# Designing a minibinder against a fish metalloendopeptidase

The most distinctive residue at this site is a phenylalanine, paired with a second one in a loop of the target, a metalloendopeptidase from Percomorphaceae. The binder is a helical, 74-residue miniprotein. All structures and binding outcomes here are computed, not measured.

Target sequence: MSNDFALREGDIVLSDDRNAVGSRWLTTKIPYEISSDLVSRTGDILAAMEMLSKHTCITFHERTTETDYLCASFVGYKGGKQLVFVGPQCIVGNIVHEVLHALGFHHEHTRTDRGQYITILSENIMSGKEKNFQMYDGETFNLAYDTTSIMHYGSGFFSSNGLPTIVAKKDVTGMGQRVKMTETDVKRVKELYNCGTKYSNYSQKCTKSDHREI

Starting binder: MTEEELVELFRKVNLSEEEIKEFVEFVKEITGSEEWADMAEAMLRVKNKEGQIKYFISFYEVVAGLLEEFLKKQ

Backbone model:
């Protein structure tokens, strides 16, 4: 029996979706566990989950027996669970950024249309690190490129000399920000997880709550 | 840590080429991420750390913690 058959037995036929950290989840109800090392950070972690769930169909619940779950931890990949790395000084937006990776989202600067919006200054990229600027031909849902996305690199990432590696073509404030999900970030989650359409289809066959557009 | 403390820490770190390679592998193992390992290496090697740390304080603090753990194992 092939892997293609197993995937088609699921509710969703997956195409060439990209993930930066892990596989796209087949459920919108995400189990989580917070490492004991991070008990003092629980408020920030919950606030990050709330920011994500407030405007999407993604929900989070404490793990009990689930084998697939998010584990917020300061240090360490621990095997088959999906780790969300939370450093000691991460603010809520940094945590959201890492959770989005765990939910299957790439950095914004890897879009193939990026050249209309940013310039990569290759001369400033540290030798041997150019792959971090590789483009991926993934699903954009026809959403506009967002230089202020919570998933976009800042101007100095991977710099060898402290000069910018990325410059926005139009003046923009907030490239590299880790404060909040933008409207486009929210829309990407809704599209990837079919928040308005497939939940309606699970409970009502021919009725949709939202008009579907690409 | 303050920006100044991080700058001083990363200016004073004097790892050999082999130690940098070992640290990069340590970061890969700990985080499960080649991107984190590449970022940690770039942060160690960048010529103008003051210009970088200003924009990446939380990332530099994480790598400082990983570096401390690595050095305990030496």
């Amino acid at each position: 029996m092939s892997n293609d058959f197993a995937l088609r037995e699921g509710d969703i036929v997956l195409s060439d979706d990209r993930n930066a950290v892990g596989s796209r989840w087949l459920t919108t109800k995400i189990p989580y566990e917070i490492s004991s090392d991070l008990v003092s950070r629980t408020g920030d972690i919950l606030a990050a989950m709330e920011m994500l769930s407030k405007h999407t169909c993604i929900t989070f619940h404490e793990r009990t027996t689930e084998t697939d779950y998010l584990c917020a931890s300061f240090v360490g990949y621990k095997g088959g669970k999906q780790l969300v790395f939370v450093g000691p000084q991460c603010i809520v937006g940094n945590i959201v950024h890492e959770v989005l990776h765990a939910l299957g989202f790439h950095h914004e600067h890897t879009r193939t249309d990026r050249g209309q919006y940013i310039t990569i200054l290759s001369e400033n990229i540290m030798s041997g690190k150019e792959k971090n600027f590789q483009m991926y031909d993934g699903e954009t849902f026809n959403l506009a490129y967002d230089t202020t996305s919570i998933m976009h690199y800042g101007s100095g990432f991977f710099s060898s000399n402290g000069l910018p590696t990325i410059v926005a073509k139009k003046d923009v404030t907030g490239m590299g920000q880790r404060v909040k999900m933008t409207e486009t970030d929210v829309k990407r989650v809704k599209e990837l997880y079919n928040c308005g359409t497939k939940y309606s289809n699970y409970s009502q066959k021919c009725t949709k709550s939202d008009h579907r557009e690409i | 840590m303050t920006e100044e403390e991080l700058v001083e820490l990363f200016r004073k770190v004097n790892l050999s080429e082999e130690e940098i390679k070992e640290f990069v592998e340590f970061v890969k193992e700990i985080t499960g991420s080649e991107e984190w390992a590449d970022m940690a290496e770039a942060m160690l090697r960048v010529k103008n750390k003051e210009g970088q740390i200003k924009y990446f304080i939380s990332f530099y603090e994480v790598v400082a913690g990983l570096l401390e753990e690595f050095l305990k194992k030496q």

That residue is the target's Phe157, next to Phe158. Each design is built on the reference, meaning the best binder so far, and compared with it.

## Tyr55Arg

For the Tyr55Arg variant, predicted binding probably stays unchanged. Tyr55, in the binder's fourth helix, has no steady target contact, and arginine only grazes the target's Gly162. The starting design remains the reference.

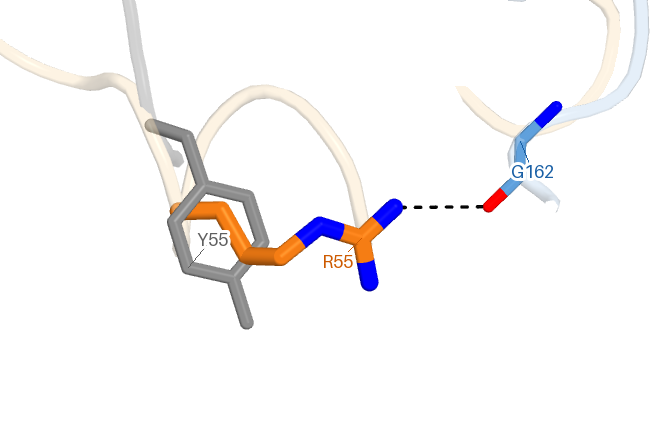
Tyr55Arg near the target's Gly162, with the old side chain gray, the new one orange and target residues blue. The close-ups each come from a single predicted structure, whose polar contacts are dashed; the text follows the consensus of the predictions, so the two can differ.

## Glu29Met

There is reason to expect that Glu29Met makes binding neither stronger nor weaker. Glu29, in helix 2, makes no lasting contact, and methionine merely brushes the target's Gly76. The mutation is not kept.

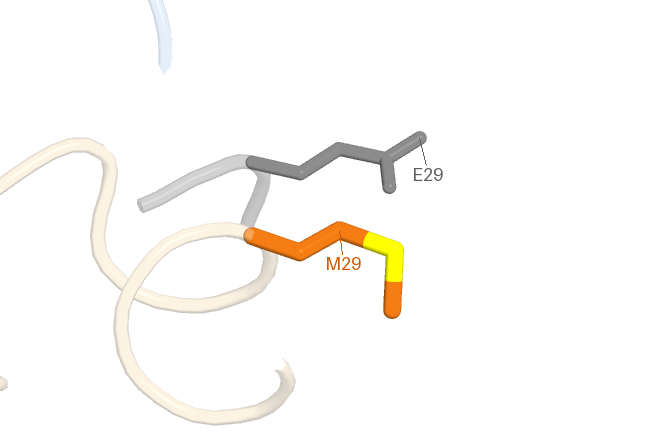
Glu29Met, with no target residue close enough to draw.

## Glu41Ser + Ala42Glu + Lys47Ala

Following Glu41Ser + Ala42Glu + Lys47Ala, predicted binding is sharply reduced, and the variant cannot be placed reliably. In the reference, Glu41 in helix 3 forms a salt bridge with the target's Lys129, Ala42 sits against its Met126 and Phe158, and Lys47, in a loop, bonds backbone to backbone with its Ser160. Losing a charge pair while pushing a carboxylate against nonpolar residues could explain this, but no mutation is isolated. All are dropped.

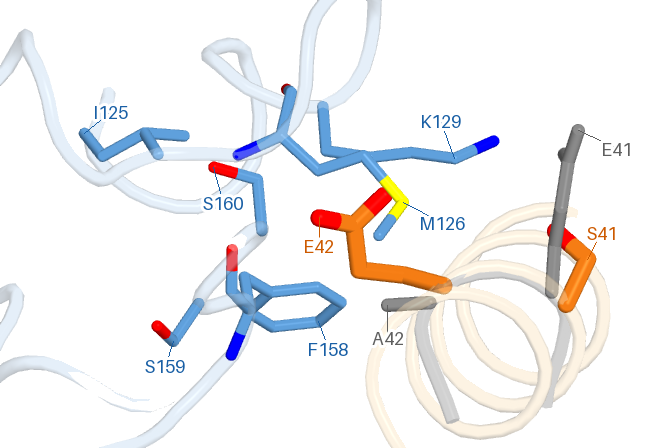
Ala42Glu and Glu41Ser overlaid on the reference pose, near the target's Met126, Lys129 and Phe158.

## Asp38Tyr

For the Asp38Tyr variant, predicted binding deteriorates severely, leaving no trustworthy pose. Asp38, in helix 3, pairs with the target's Lys129, hydrogen-bonds to its Asn132 and rests against its Phe158. Tyrosine removes the charge and is probably too bulky for this spot, so aspartate stays.

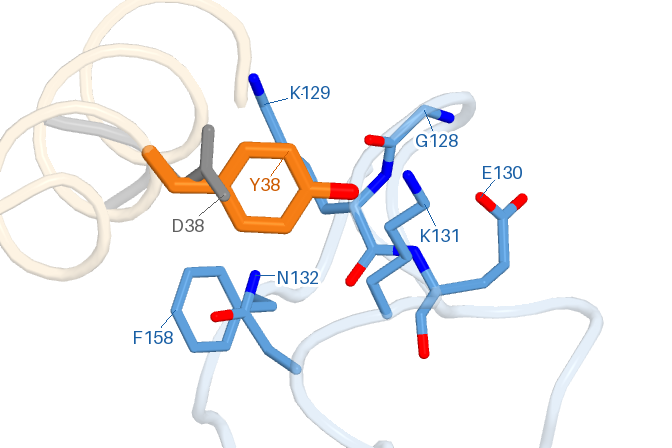
Asp38Tyr overlaid on the reference pose, near the target's Lys129, Asn132 and Phe158.

## Glu29Asp + Glu35Gln + Met39Leu

Expect Glu29Asp + Glu35Gln + Met39Leu to weaken binding. The pose is uncertain, so only the old contacts are informative. Glu29 has no steady partner, while in helix 3 Glu35 hydrogen-bonds to the target's Tyr153 and Met39 lies across its Phe157 and Phe158. Neutral glutamine may bond less well, or branched leucine may fit the rings poorly. The set is discarded with the cause unresolved.

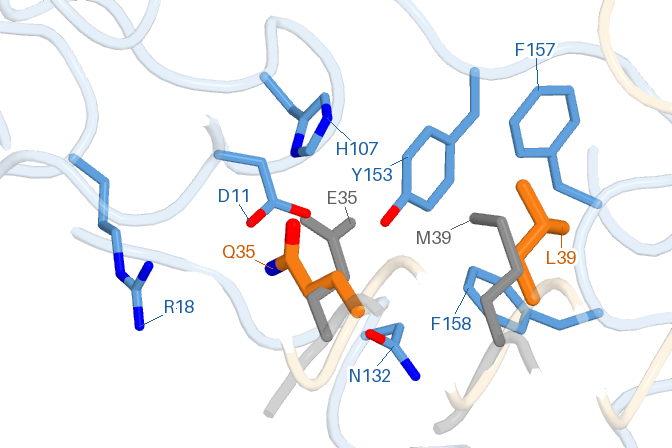
Glu35Gln and Met39Leu near the target's His107, Tyr153, Phe157 and Phe158.

## Glu29Phe

Following Glu29Phe, modelled binding is essentially unaltered. Unlike glutamate, the ring reaches the target's Val75. The binder's Ile30 also picks up the target's Phe74, and its Gln52 switches backbone partners from Gly156 to Gly162. Position 29 seems too peripheral to matter much, and the reference stands.

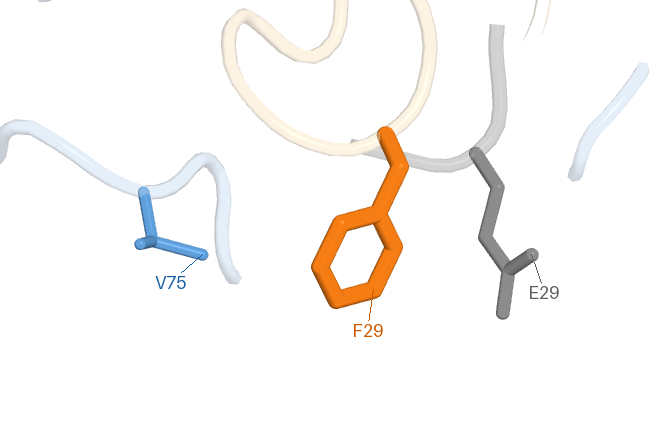
Glu29Phe beside the target's Val75.

## Gly51Ala

For the Gly51Ala variant, predicted binding improves. Neither residue steadily touches the target, though the binder's Ile30 gains contact with the target's Phe74. Alanine favors helices more than glycine does, so it may steady helix 4. This becomes the reference.

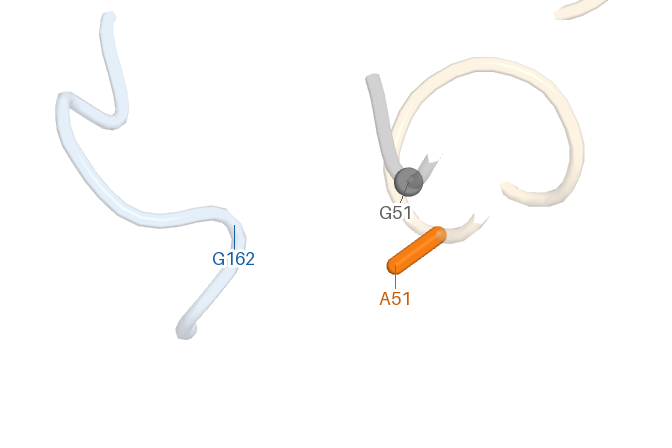
Gly51Ala near the target's Gly162.

## Lys49Arg

There is reason to expect that Lys49Arg strengthens binding. This helix 4 position has no steady target contact before or after. The binder's Ile30 trades the target's Phe85 for Val75, and its Gln52 loses the target's Gly156 and Gly162. These shifts do not explain the gain, but Arg49 joins Ala51 in the reference.

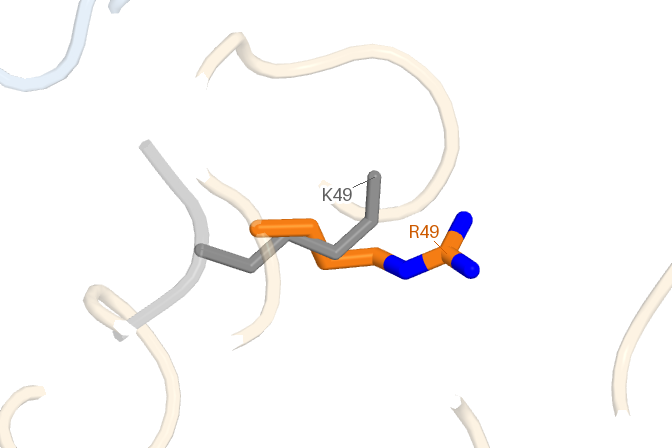
Lys49Arg, with no target residue near enough to show.

## Glu34Arg + Glu41Trp + Ala42Ser

Following Glu34Arg + Glu41Trp + Ala42Ser, predicted binding falls steeply, and no dependable pose emerges. In the reference, Glu34 lies against the target's Lys131 and Glu41 pairs with its Lys129. Removing both acids and adding arginine plausibly turns attraction into repulsion, while serine brings a hydroxyl to the target's Met126 and Phe158. The effects cannot be separated, and none of the mutations is kept.

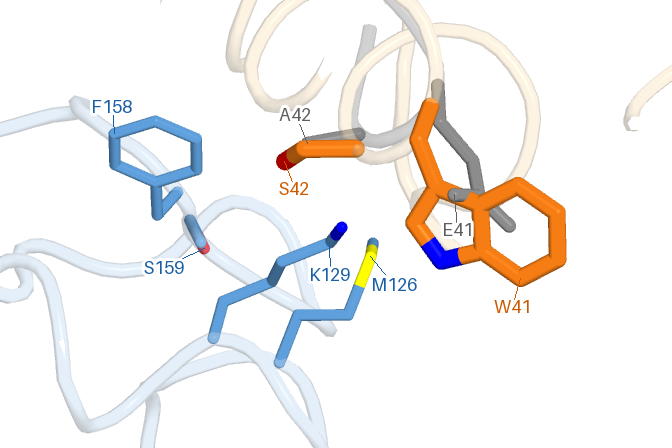
Ala42Ser and Glu41Trp near the target's Met126, Lys129 and Phe158.

## Ile30Glu

For the Ile30Glu variant, predicted binding deteriorates. Ile30, in helix 2, nestles against the target's Phe74 and Val75, whereas glutamate keeps only Val75. The binder's Lys47 also loses the target's Asn161. A charge probably suits this greasy patch poorly, so isoleucine stays.

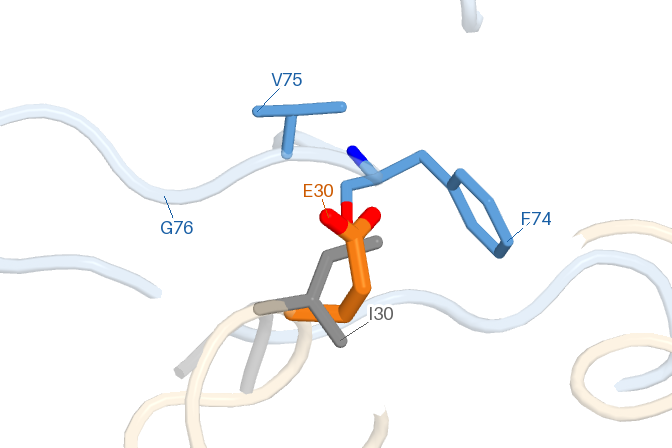
Ile30Glu beside the target's Phe74, Val75 and Gly76.

## Tyr55Arg with Ala51 and Arg49 in place

On this reference, Tyr55Arg is expected to weaken binding. Arginine again just skims the target's Gly162. The binder's Gln52 and Ser58 gain the target's Gly162 and Ile91, respectively, but its Ile30 loses Phe74 and Val75. That loss may explain why a previously neutral mutation now costs something. It is not kept.

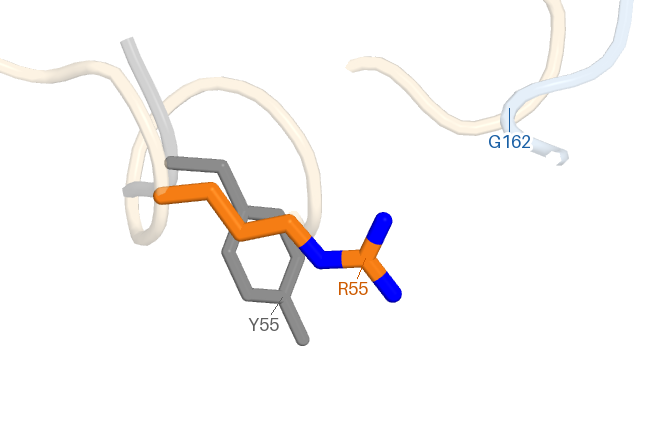
Tyr55Arg near the target's Gly162.

## Phe59Asp

Following Phe59Asp, modelled binding is reduced. Phe59, in helix 5, leans on the target's Phe157, and aspartate still touches that ring but finds no polar partner. The binder's Trp36 and Glu61 lose the target's Phe85 and Gln89, while its Ile30 and Ala51 gain Phe85 and Gly162. An unpaired charge beside a ring may be the cost. The reference is unchanged.

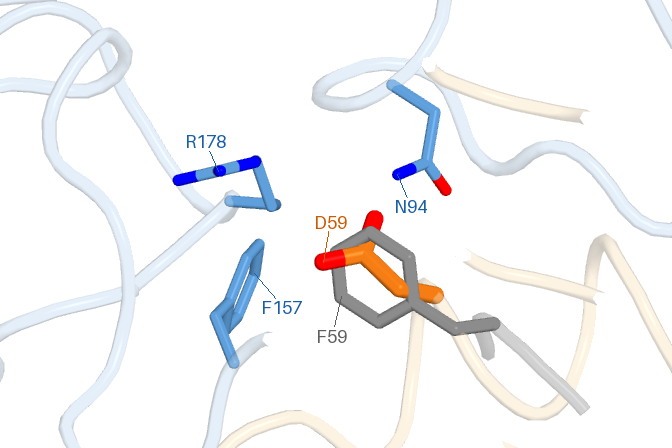
Phe59Asp near the target's Asn94, Phe157 and Arg178.

## Tyr55Arg + Phe59Asp + Glu61Leu

For the Tyr55Arg + Phe59Asp + Glu61Leu variant, predicted binding improves. Asp59 still touches the target's Phe157, but now also hydrogen-bonds to its Asn94 and forms a salt bridge with its Arg178. Arg55 grazes the target's Ser155 and Gly162. In helix 5, Leu61 lightly touches the target's Gln89 and Ile91, where glutamate rested on Gln89. The binder's Met1 gains Gln89, and its Ile30 replaces Trp36 against the target's Phe85.

Two mutations that each hurt alone thus belong to a better combination. Leu61 may let the helix settle differently, but it is never tested alone. All three enter the reference.

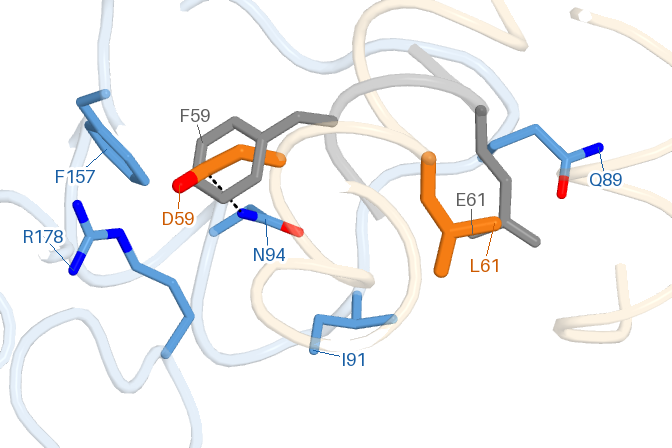
Phe59Asp and Glu61Leu near the target's Gln89, Ile91, Asn94, Phe157 and Arg178.

## Lys47Glu

There is reason to expect that Lys47Glu leaves binding about the same. This loop residue loses a backbone bond to the target's Gly162 but keeps the one to Ser160 and its contact with Asn161. Main-chain bonding probably explains why charge reversal is tolerated. Lysine stays.

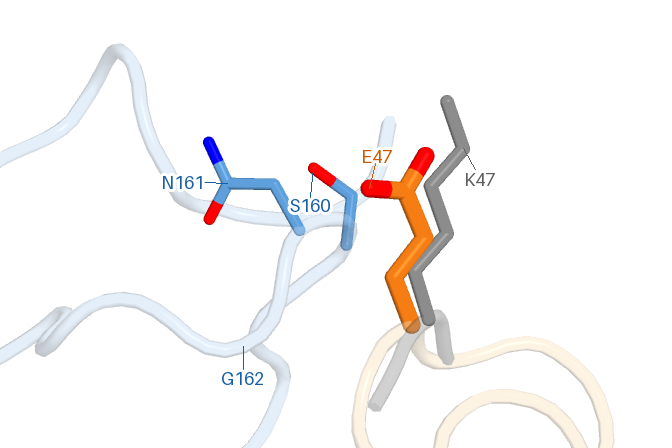
Lys47Glu beside the target's Ser160, Asn161 and Gly162.

## Asp59Met

Following Asp59Met, predicted binding is effectively unaltered. Methionine gives up the polar bonds to the target's Asn94 and Arg178, but lies against Phe157 and Arg178. Nonpolar contact may compensate, and the salt bridge appears replaceable. Asp59 is retained.

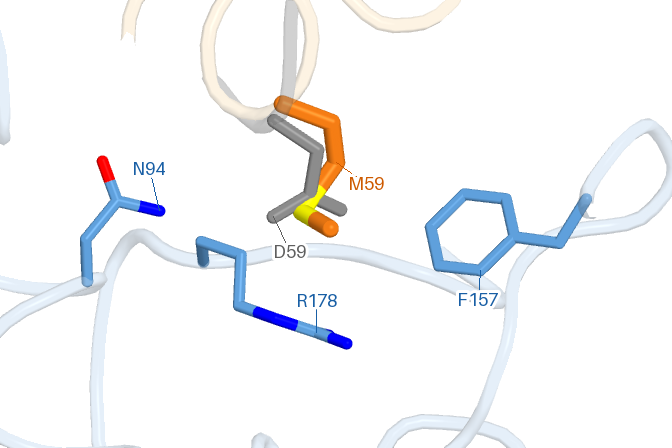
Asp59Met near the target's Asn94, Phe157 and Arg178.

## Ile57Asn

For the Ile57Asn variant, predicted binding improves. Ile57, in the loop before helix 5, has no steady contact, whereas asparagine meets the target's Phe157 and hydrogen-bonds to its Gly176 backbone. The amide likely supplies a bond that isoleucine's side chain cannot. Smaller contacts shift too, and the binder's Trp36 regains the target's Phe85. This becomes the reference.

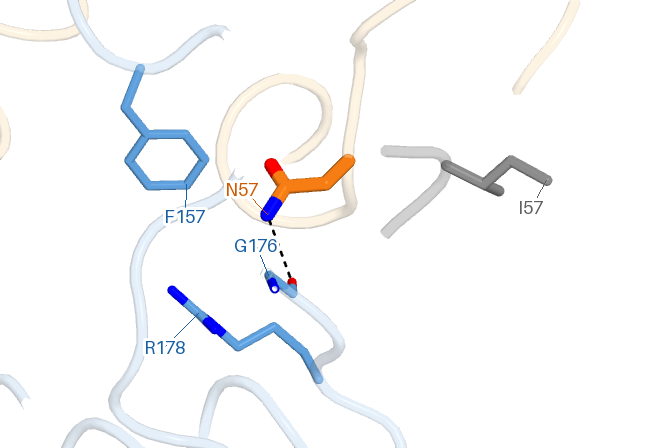
Ile57Asn near the target's Phe157, Gly176 and Arg178.

## What this target wants from a binder

The best design carries Lys49Arg + Gly51Ala + Tyr55Arg + Ile57Asn + Phe59Asp + Glu61Leu. It is predicted to bind far better than the start, with a confidently modelled interface.

Final binder: MTEEELVELFRKVNLSEEEIKEFVEFVKEITGSEEWADMAEAMLRVKNREAQIKRFNSDYLVVAGLLEEFLKKQ

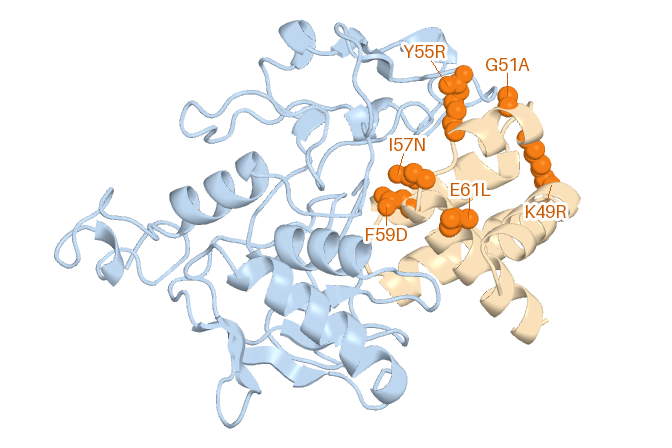
The final complex, with the target pale blue, the binder pale orange and mutated side chains as orange spheres.

The predictions favor preserving the contact face of the binder's helix 3. Acidic Asp38 and Glu41 meet the target's Lys129, Glu35 bonds to its His107 and Tyr153, and Trp36 meets its Phe85 and Glu98. Nonpolar Met39 and small Ala42 cover the target's Phe157, Phe158 and Met126. Of these binder positions, only 38 is tested alone.

Elsewhere on the binder, they favor a hydrophobic residue at 30 for the target's Phe74 and Phe85, alanine at 51, arginine at 49 for reasons that remain unclear, and a hydrogen-bonding amide at 57. Alongside Arg55 and Leu61, position 59 accepts either a paired aspartate or methionine. Positions 29 and 47 tolerate the single mutations tried.

The models argue against bulk in place of Asp38, a negative charge at 30, combinations that strip acids from helix 3, and introducing Arg55 or Asp59 alone.